# Substitutions in a nanobody against a MORN repeat protein

An arginine, long and positively charged, sits on a loop beside strands rich in aromatic and aliphatic side chains. This site belongs to a MORN repeat variant from Flavobacteriaceae, and the binder was a 124-residue nanobody.

Target (possibly one domain of the protein): MKTILILSVMMLGMITYAQEVKPKFDQLKDGTIEATYFHENGTIAQKGFFMNKKRHGEWTSFDKKGQKTAIAEFENGQKIGKWFIWNGDKLTEVDYRKNKIASVNTWIDNTAVASNKP

Starting nanobody: DVQLVESGGGLVHPGGSLRLSCAASGRTFSIDDMGWFRQAPGKDREFVAAITWLFGDTYYADSVQGRFTISRDNDKNSVYLQMNSLKPEDTAVYYCAALALGEDYYDEGAYLYWGRGTQVTVSS

Every structure and binding effect here was predicted, not measured. Numbering is sequential along each chain, with no antibody scheme applied. Each step altered the baseline, the best design up to that point, which was initially the starting nanobody.

## Step 1: G102->R

The binder's G102, in CDR3, only grazed target N99 and K100. With G102->R, the binder was predicted to hold the target more loosely. It could not be placed reliably; perhaps the loop needed glycine's small size or flexibility.

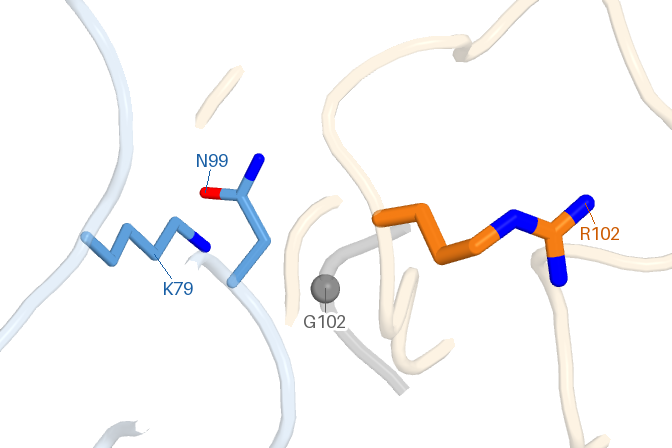
G102->R near target K79 and N99, with the old side chain gray, the new one orange and target residues blue. Dashes in these pictures mark polar contacts in a single prediction; some don't hold up in repeat predictions, and the text doesn't count them.

## Step 2: D57->Y

The binder's D57, in CDR2, formed a salt bridge with target R55. The computed call on D57->Y was unfavorable. No dependable pose emerged, plausibly because neutral, bulky tyrosine could not replace that charge pairing.

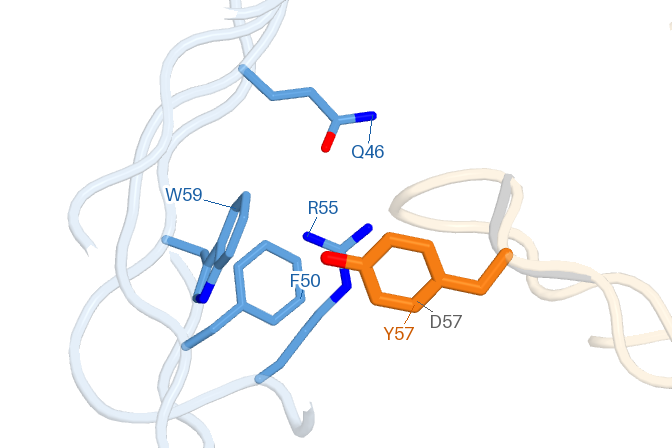
D57->Y, laid onto the earlier pose, with target Q46, F50, R55 and W59.

## Step 3: D57->T and G102->N

These substitutions replaced the binder's partner for target R55 and its glycine near target N99 and K100. Together they were a predicted setback. The docking was uncertain, and either the lost charge or the added CDR3 side chain could have been responsible.

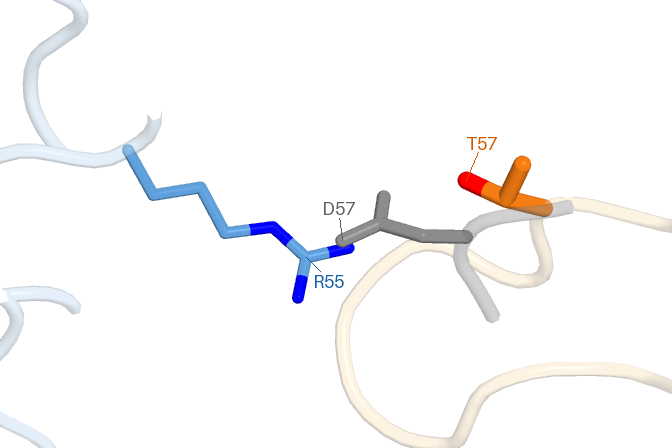
D57->T beside target R55.

## Step 4: F55->Q and G102->Q

The binder's F55, in CDR2, nestled against target Q46, R55, W59, A72, F74 and W83, and made a backbone hydrogen bond with Q46. Binder G102 lightly touched the target. The two glutamines left a weaker predicted binder, with no reliable pose. A polar amide probably suited the aromatic patch poorly, although its effect was not isolated.

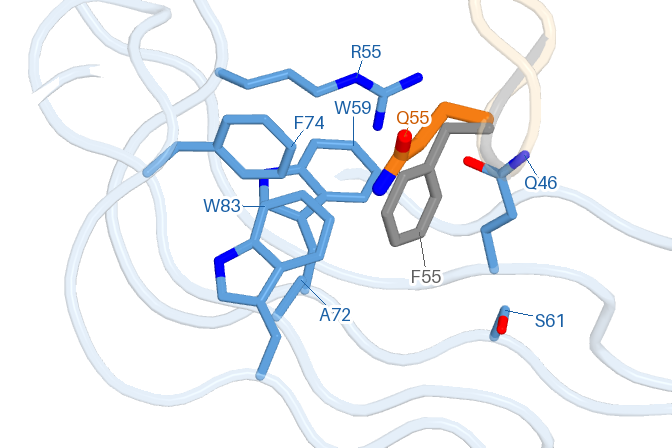
F55->Q, laid onto the earlier pose, among target Q46, R55, W59, F74 and W83.

## Step 5: F55->L and D57->V

Here the binder's ring in the aromatic patch and its salt-bridging aspartate both became aliphatic. Binding was expected to decrease, and the binder's position was unresolved. Leucine offers no flat ring and valine no charge, so either loss might have mattered.

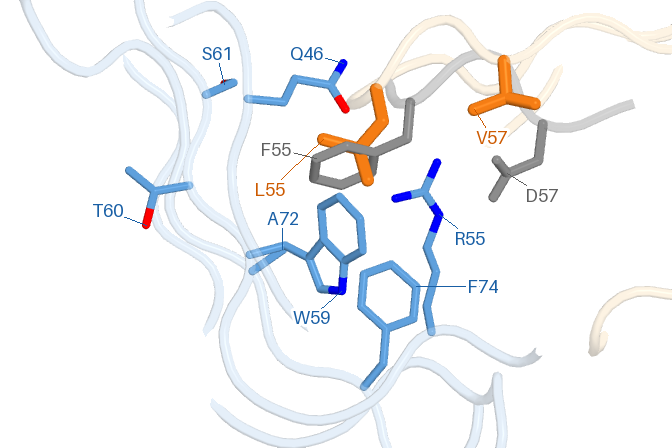
F55->L and D57->V near target Q46, R55, W59 and F74.

## Step 6: F55->N and L101->N

Binder F55 occupied the aromatic patch, while binder L101, in CDR3, brushed target N99, K100 and I101. Following these substitutions, the nanobody was predicted to bind less tightly. No trustworthy pose resulted, perhaps because both asparagines removed hydrophobic surface.

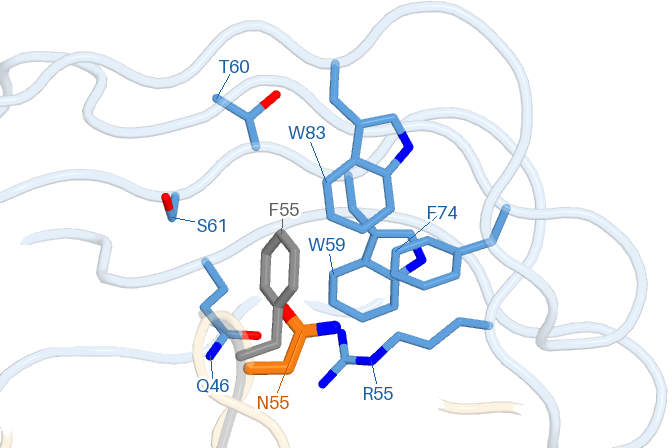
F55->N, laid onto the earlier pose, with target Q46, R55, W59, F74 and W83.

## Step 7: D32->K and L101->F

The binder's D32, in CDR1, had no lasting target contact, and its L101 had only marginal ones. This variant was predicted to bind more loosely. Without a reliable pose, there were no contacts to explain the result or separate the charge reversal from the larger ring.

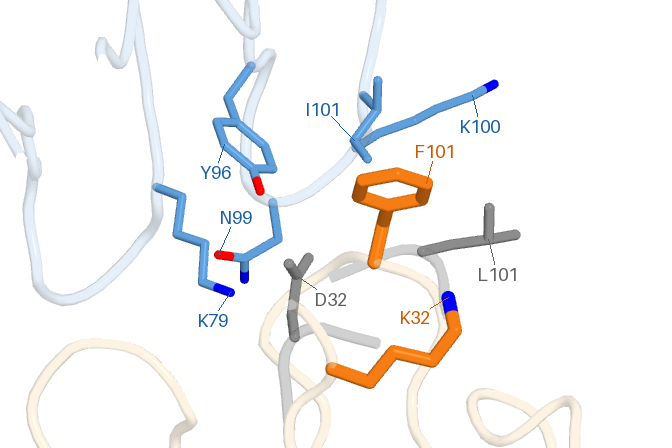
L101->F and D32->K, laid onto the earlier pose, near target K79, Y96, N99, K100 and I101.

## Step 8: F55->M and D57->E

Binder F55 and D57 both engaged target R55, through packing and charge respectively. The computed verdict on replacing them with methionine and glutamate was unfavorable, and the pose was uncertain. Hydrophobicity and charge were both retained, hinting that shape or length mattered too.

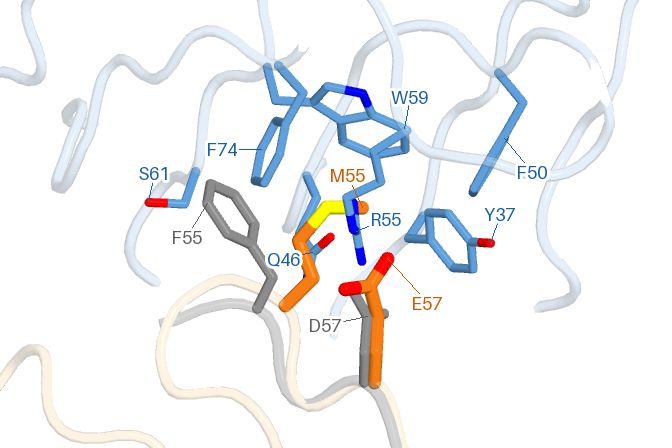
F55->M and D57->E, laid onto the earlier pose, with target Q46, R55, W59 and F74.

## Step 9: R27->E and L101->Y

The binder's R27, in CDR1, lay near the like charge of target K90, while its L101 skimmed target N99, K100 and I101. The pair was a likely setback in the prediction, with no settled pose. Any benefit from removing the repulsion could not be separated from the tyrosine's effect.

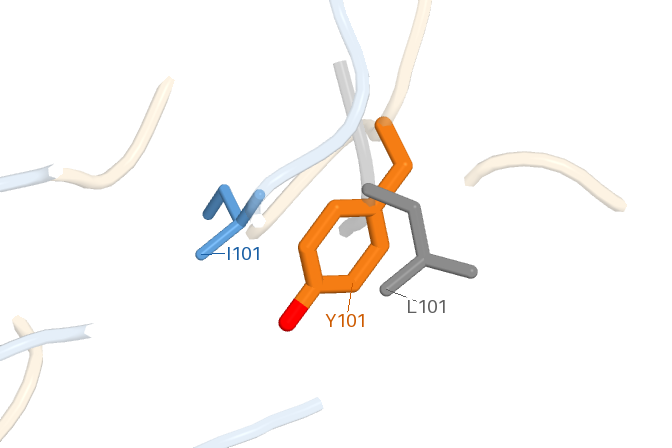
L101->Y beside target I101.

## Step 10: L54->I

The binder's L54, in CDR2, rested against target W83 and I85. L54->I left a stronger predicted binder and became the baseline. The pose shifted, and I54 touched target A70 as well as W83 and I85. Isoleucine branches nearer the backbone, which may have seated CDR2 better on these strands.

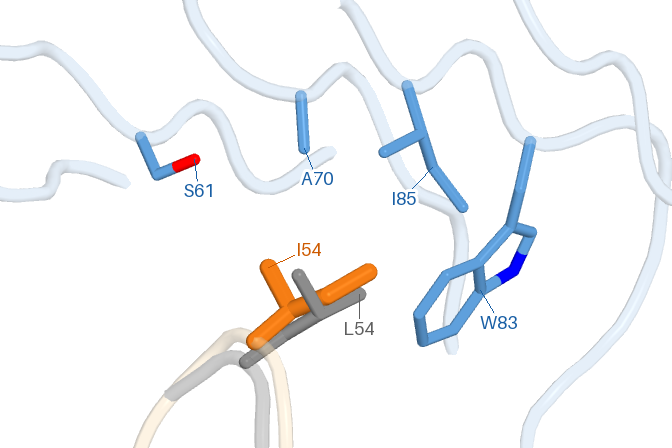
L54->I with target S61, A70, W83 and I85.

## Step 11: I31->K and A100->P

Neither binder I31, in CDR1, nor binder A100, in CDR3, had a steady target contact. With both substitutions, binding was expected to increase, and both were carried forward. The pose moved again, and K31 hydrogen-bonded to the backbone of target W86 and lay against target N87. P100 remained out of contact but might have stiffened CDR3, so neither could be credited alone.

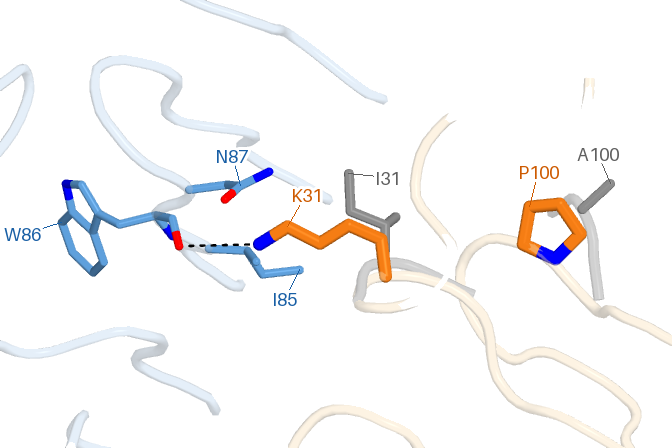
I31->K and A100->P, with the old binder laid onto the new pose, near target I85, W86 and N87.

## Step 12: F55->L and G102->R

By now binder F55 also touched target S61, and binder G102 made a backbone hydrogen bond with target K79. Following these substitutions, the nanobody was predicted to bind far less tightly and could not be positioned reliably. G102->R had already fared poorly alone, so the leucine's share was unknown.

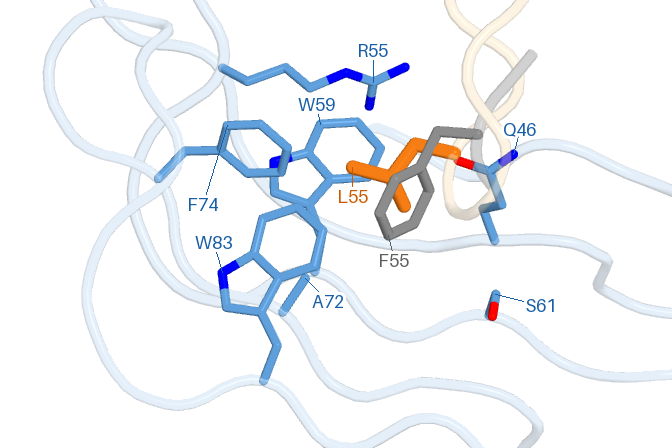
F55->L among target Q46, R55, W59, S61, A72, F74 and W83.

## Step 13: F55->L and G102->S

Leucine again replaced the binder's ring in the aromatic patch, while serine replaced the glycine bonded to target K79. This variant was predicted to bind far more loosely, with no dependable pose. Arginine's bulk and charge therefore seemed not to be the whole problem: the ring, the glycine or both probably mattered.

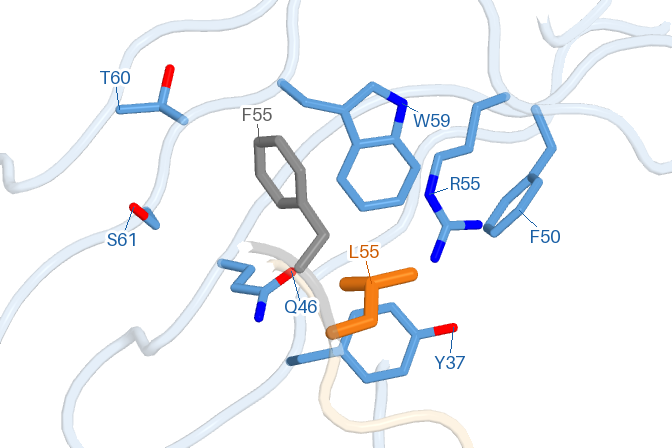
F55->L near target Q46, F50, R55, W59 and S61.

## Step 14: M34->I

The binder's M34, in CDR1, made no consistent target contact. The computed call on M34->I was roughly neutral, and the baseline kept methionine. I34 also stayed out of contact, consistent with a conservative exchange away from the interface.

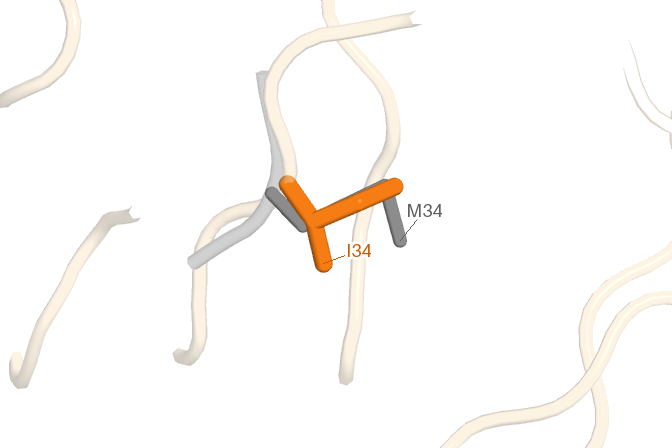
M34->I, with no target residue close enough to draw.

## Step 15: D32->S and L99->T

Neither binder D32, in CDR1, nor binder L99, in CDR3, touched the target steadily. Together, the substitutions were a large predicted improvement and entered the baseline. S32 and T99 stayed out of contact, but binder D104 gained a hydrogen bond with target N99, and binder D107 a salt bridge with target K100. One or both substitutions may have helped CDR3 present its acidic residues.

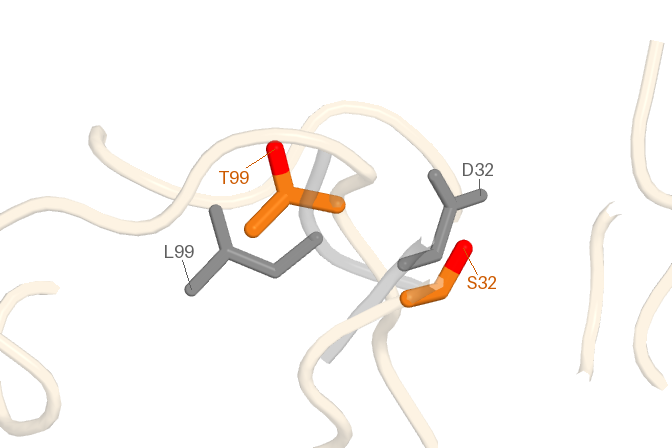
D32->S and L99->T, with no target residue close enough to draw.

## Step 16: I54->L

Binder I54 lay against target A70, W83 and I85. Restoring leucine left a weaker predicted binder, so isoleucine stayed. The pose shifted, yet L54 touched the same residues. The contacts alone thus did not explain the preference, which may have reflected a finer difference in fit.

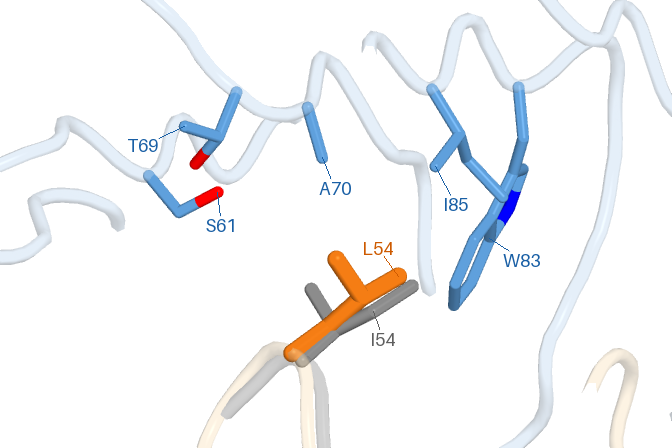
I54->L with target S61, T69, A70, W83 and I85.

## Step 17: D57->E

Binder D57 leaned against target R55 and formed a salt bridge with it. With D57->E, binding was expected to decrease sharply, and the baseline stood. In a shifted pose, E57 touched target R55 and F74 but paired its charge with target K79.

Binder D33 lost its salt bridge with K79, binder F55 its packing against R55, and binder G102 its backbone hydrogen bond with target Y96. Binder Y105 gained a hydrogen bond with K79 and binder F55 a contact with target T60, but binder D75 approached the like charge of target E40. One extra methylene apparently disturbed a whole network.

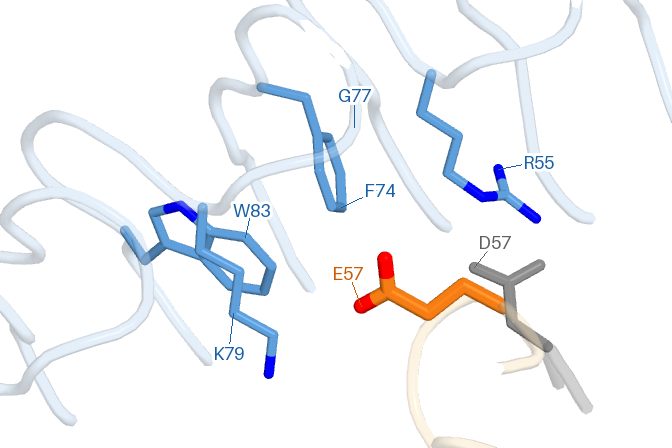
D57->E with target R55, F74, G77, K79 and W83.

## The resulting design

The best design came from step 15 and carried I31->K, D32->S, L54->I, L99->T and A100->P. Its interface was confidently modelled, and its predicted binding was far better than the starting nanobody's.

Final nanobody: DVQLVESGGGLVHPGGSLRLSCAASGRTFSKSDMGWFRQAPGKDREFVAAITWIFGDTYYADSVQGRFTISRDNDKNSVYLQMNSLKPEDTAVYYCAATPLGEDYYDEGAYLYWGRGTQVTVSS

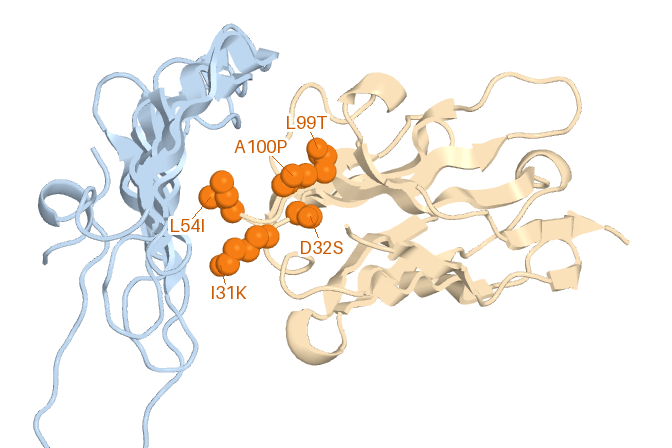
The final complex, with the target pale blue, the binder pale orange and the substituted side chains as orange spheres.

## What this target wants from a binder

In CDR2, the predictions favored phenylalanine at 55 against target W59, F74 and W83, although it was never replaced alone. They preferred isoleucine to leucine at 54, against target A70, W83 and I85, and a short acid, aspartate, at 57 for target R55.

The favored design met the target's lysines with acids: binder D33 paired with K79, and binder D104 and D107 with K100. Binder G102 made backbone hydrogen bonds with target K79 and Y96, and binder E103 bonded to the backbone of target I101. Binder L101 covered target V94, I101 and V104, while binder W53 touched target I85 and binder K31 touched target N87. K31 with P100, and S32 with T99, were supported only as pairs.

The predictions argued against lengthening or neutralizing binder D57 and against adding a side chain at binder G102. Less directly, they also discouraged replacing binder F55 or L101.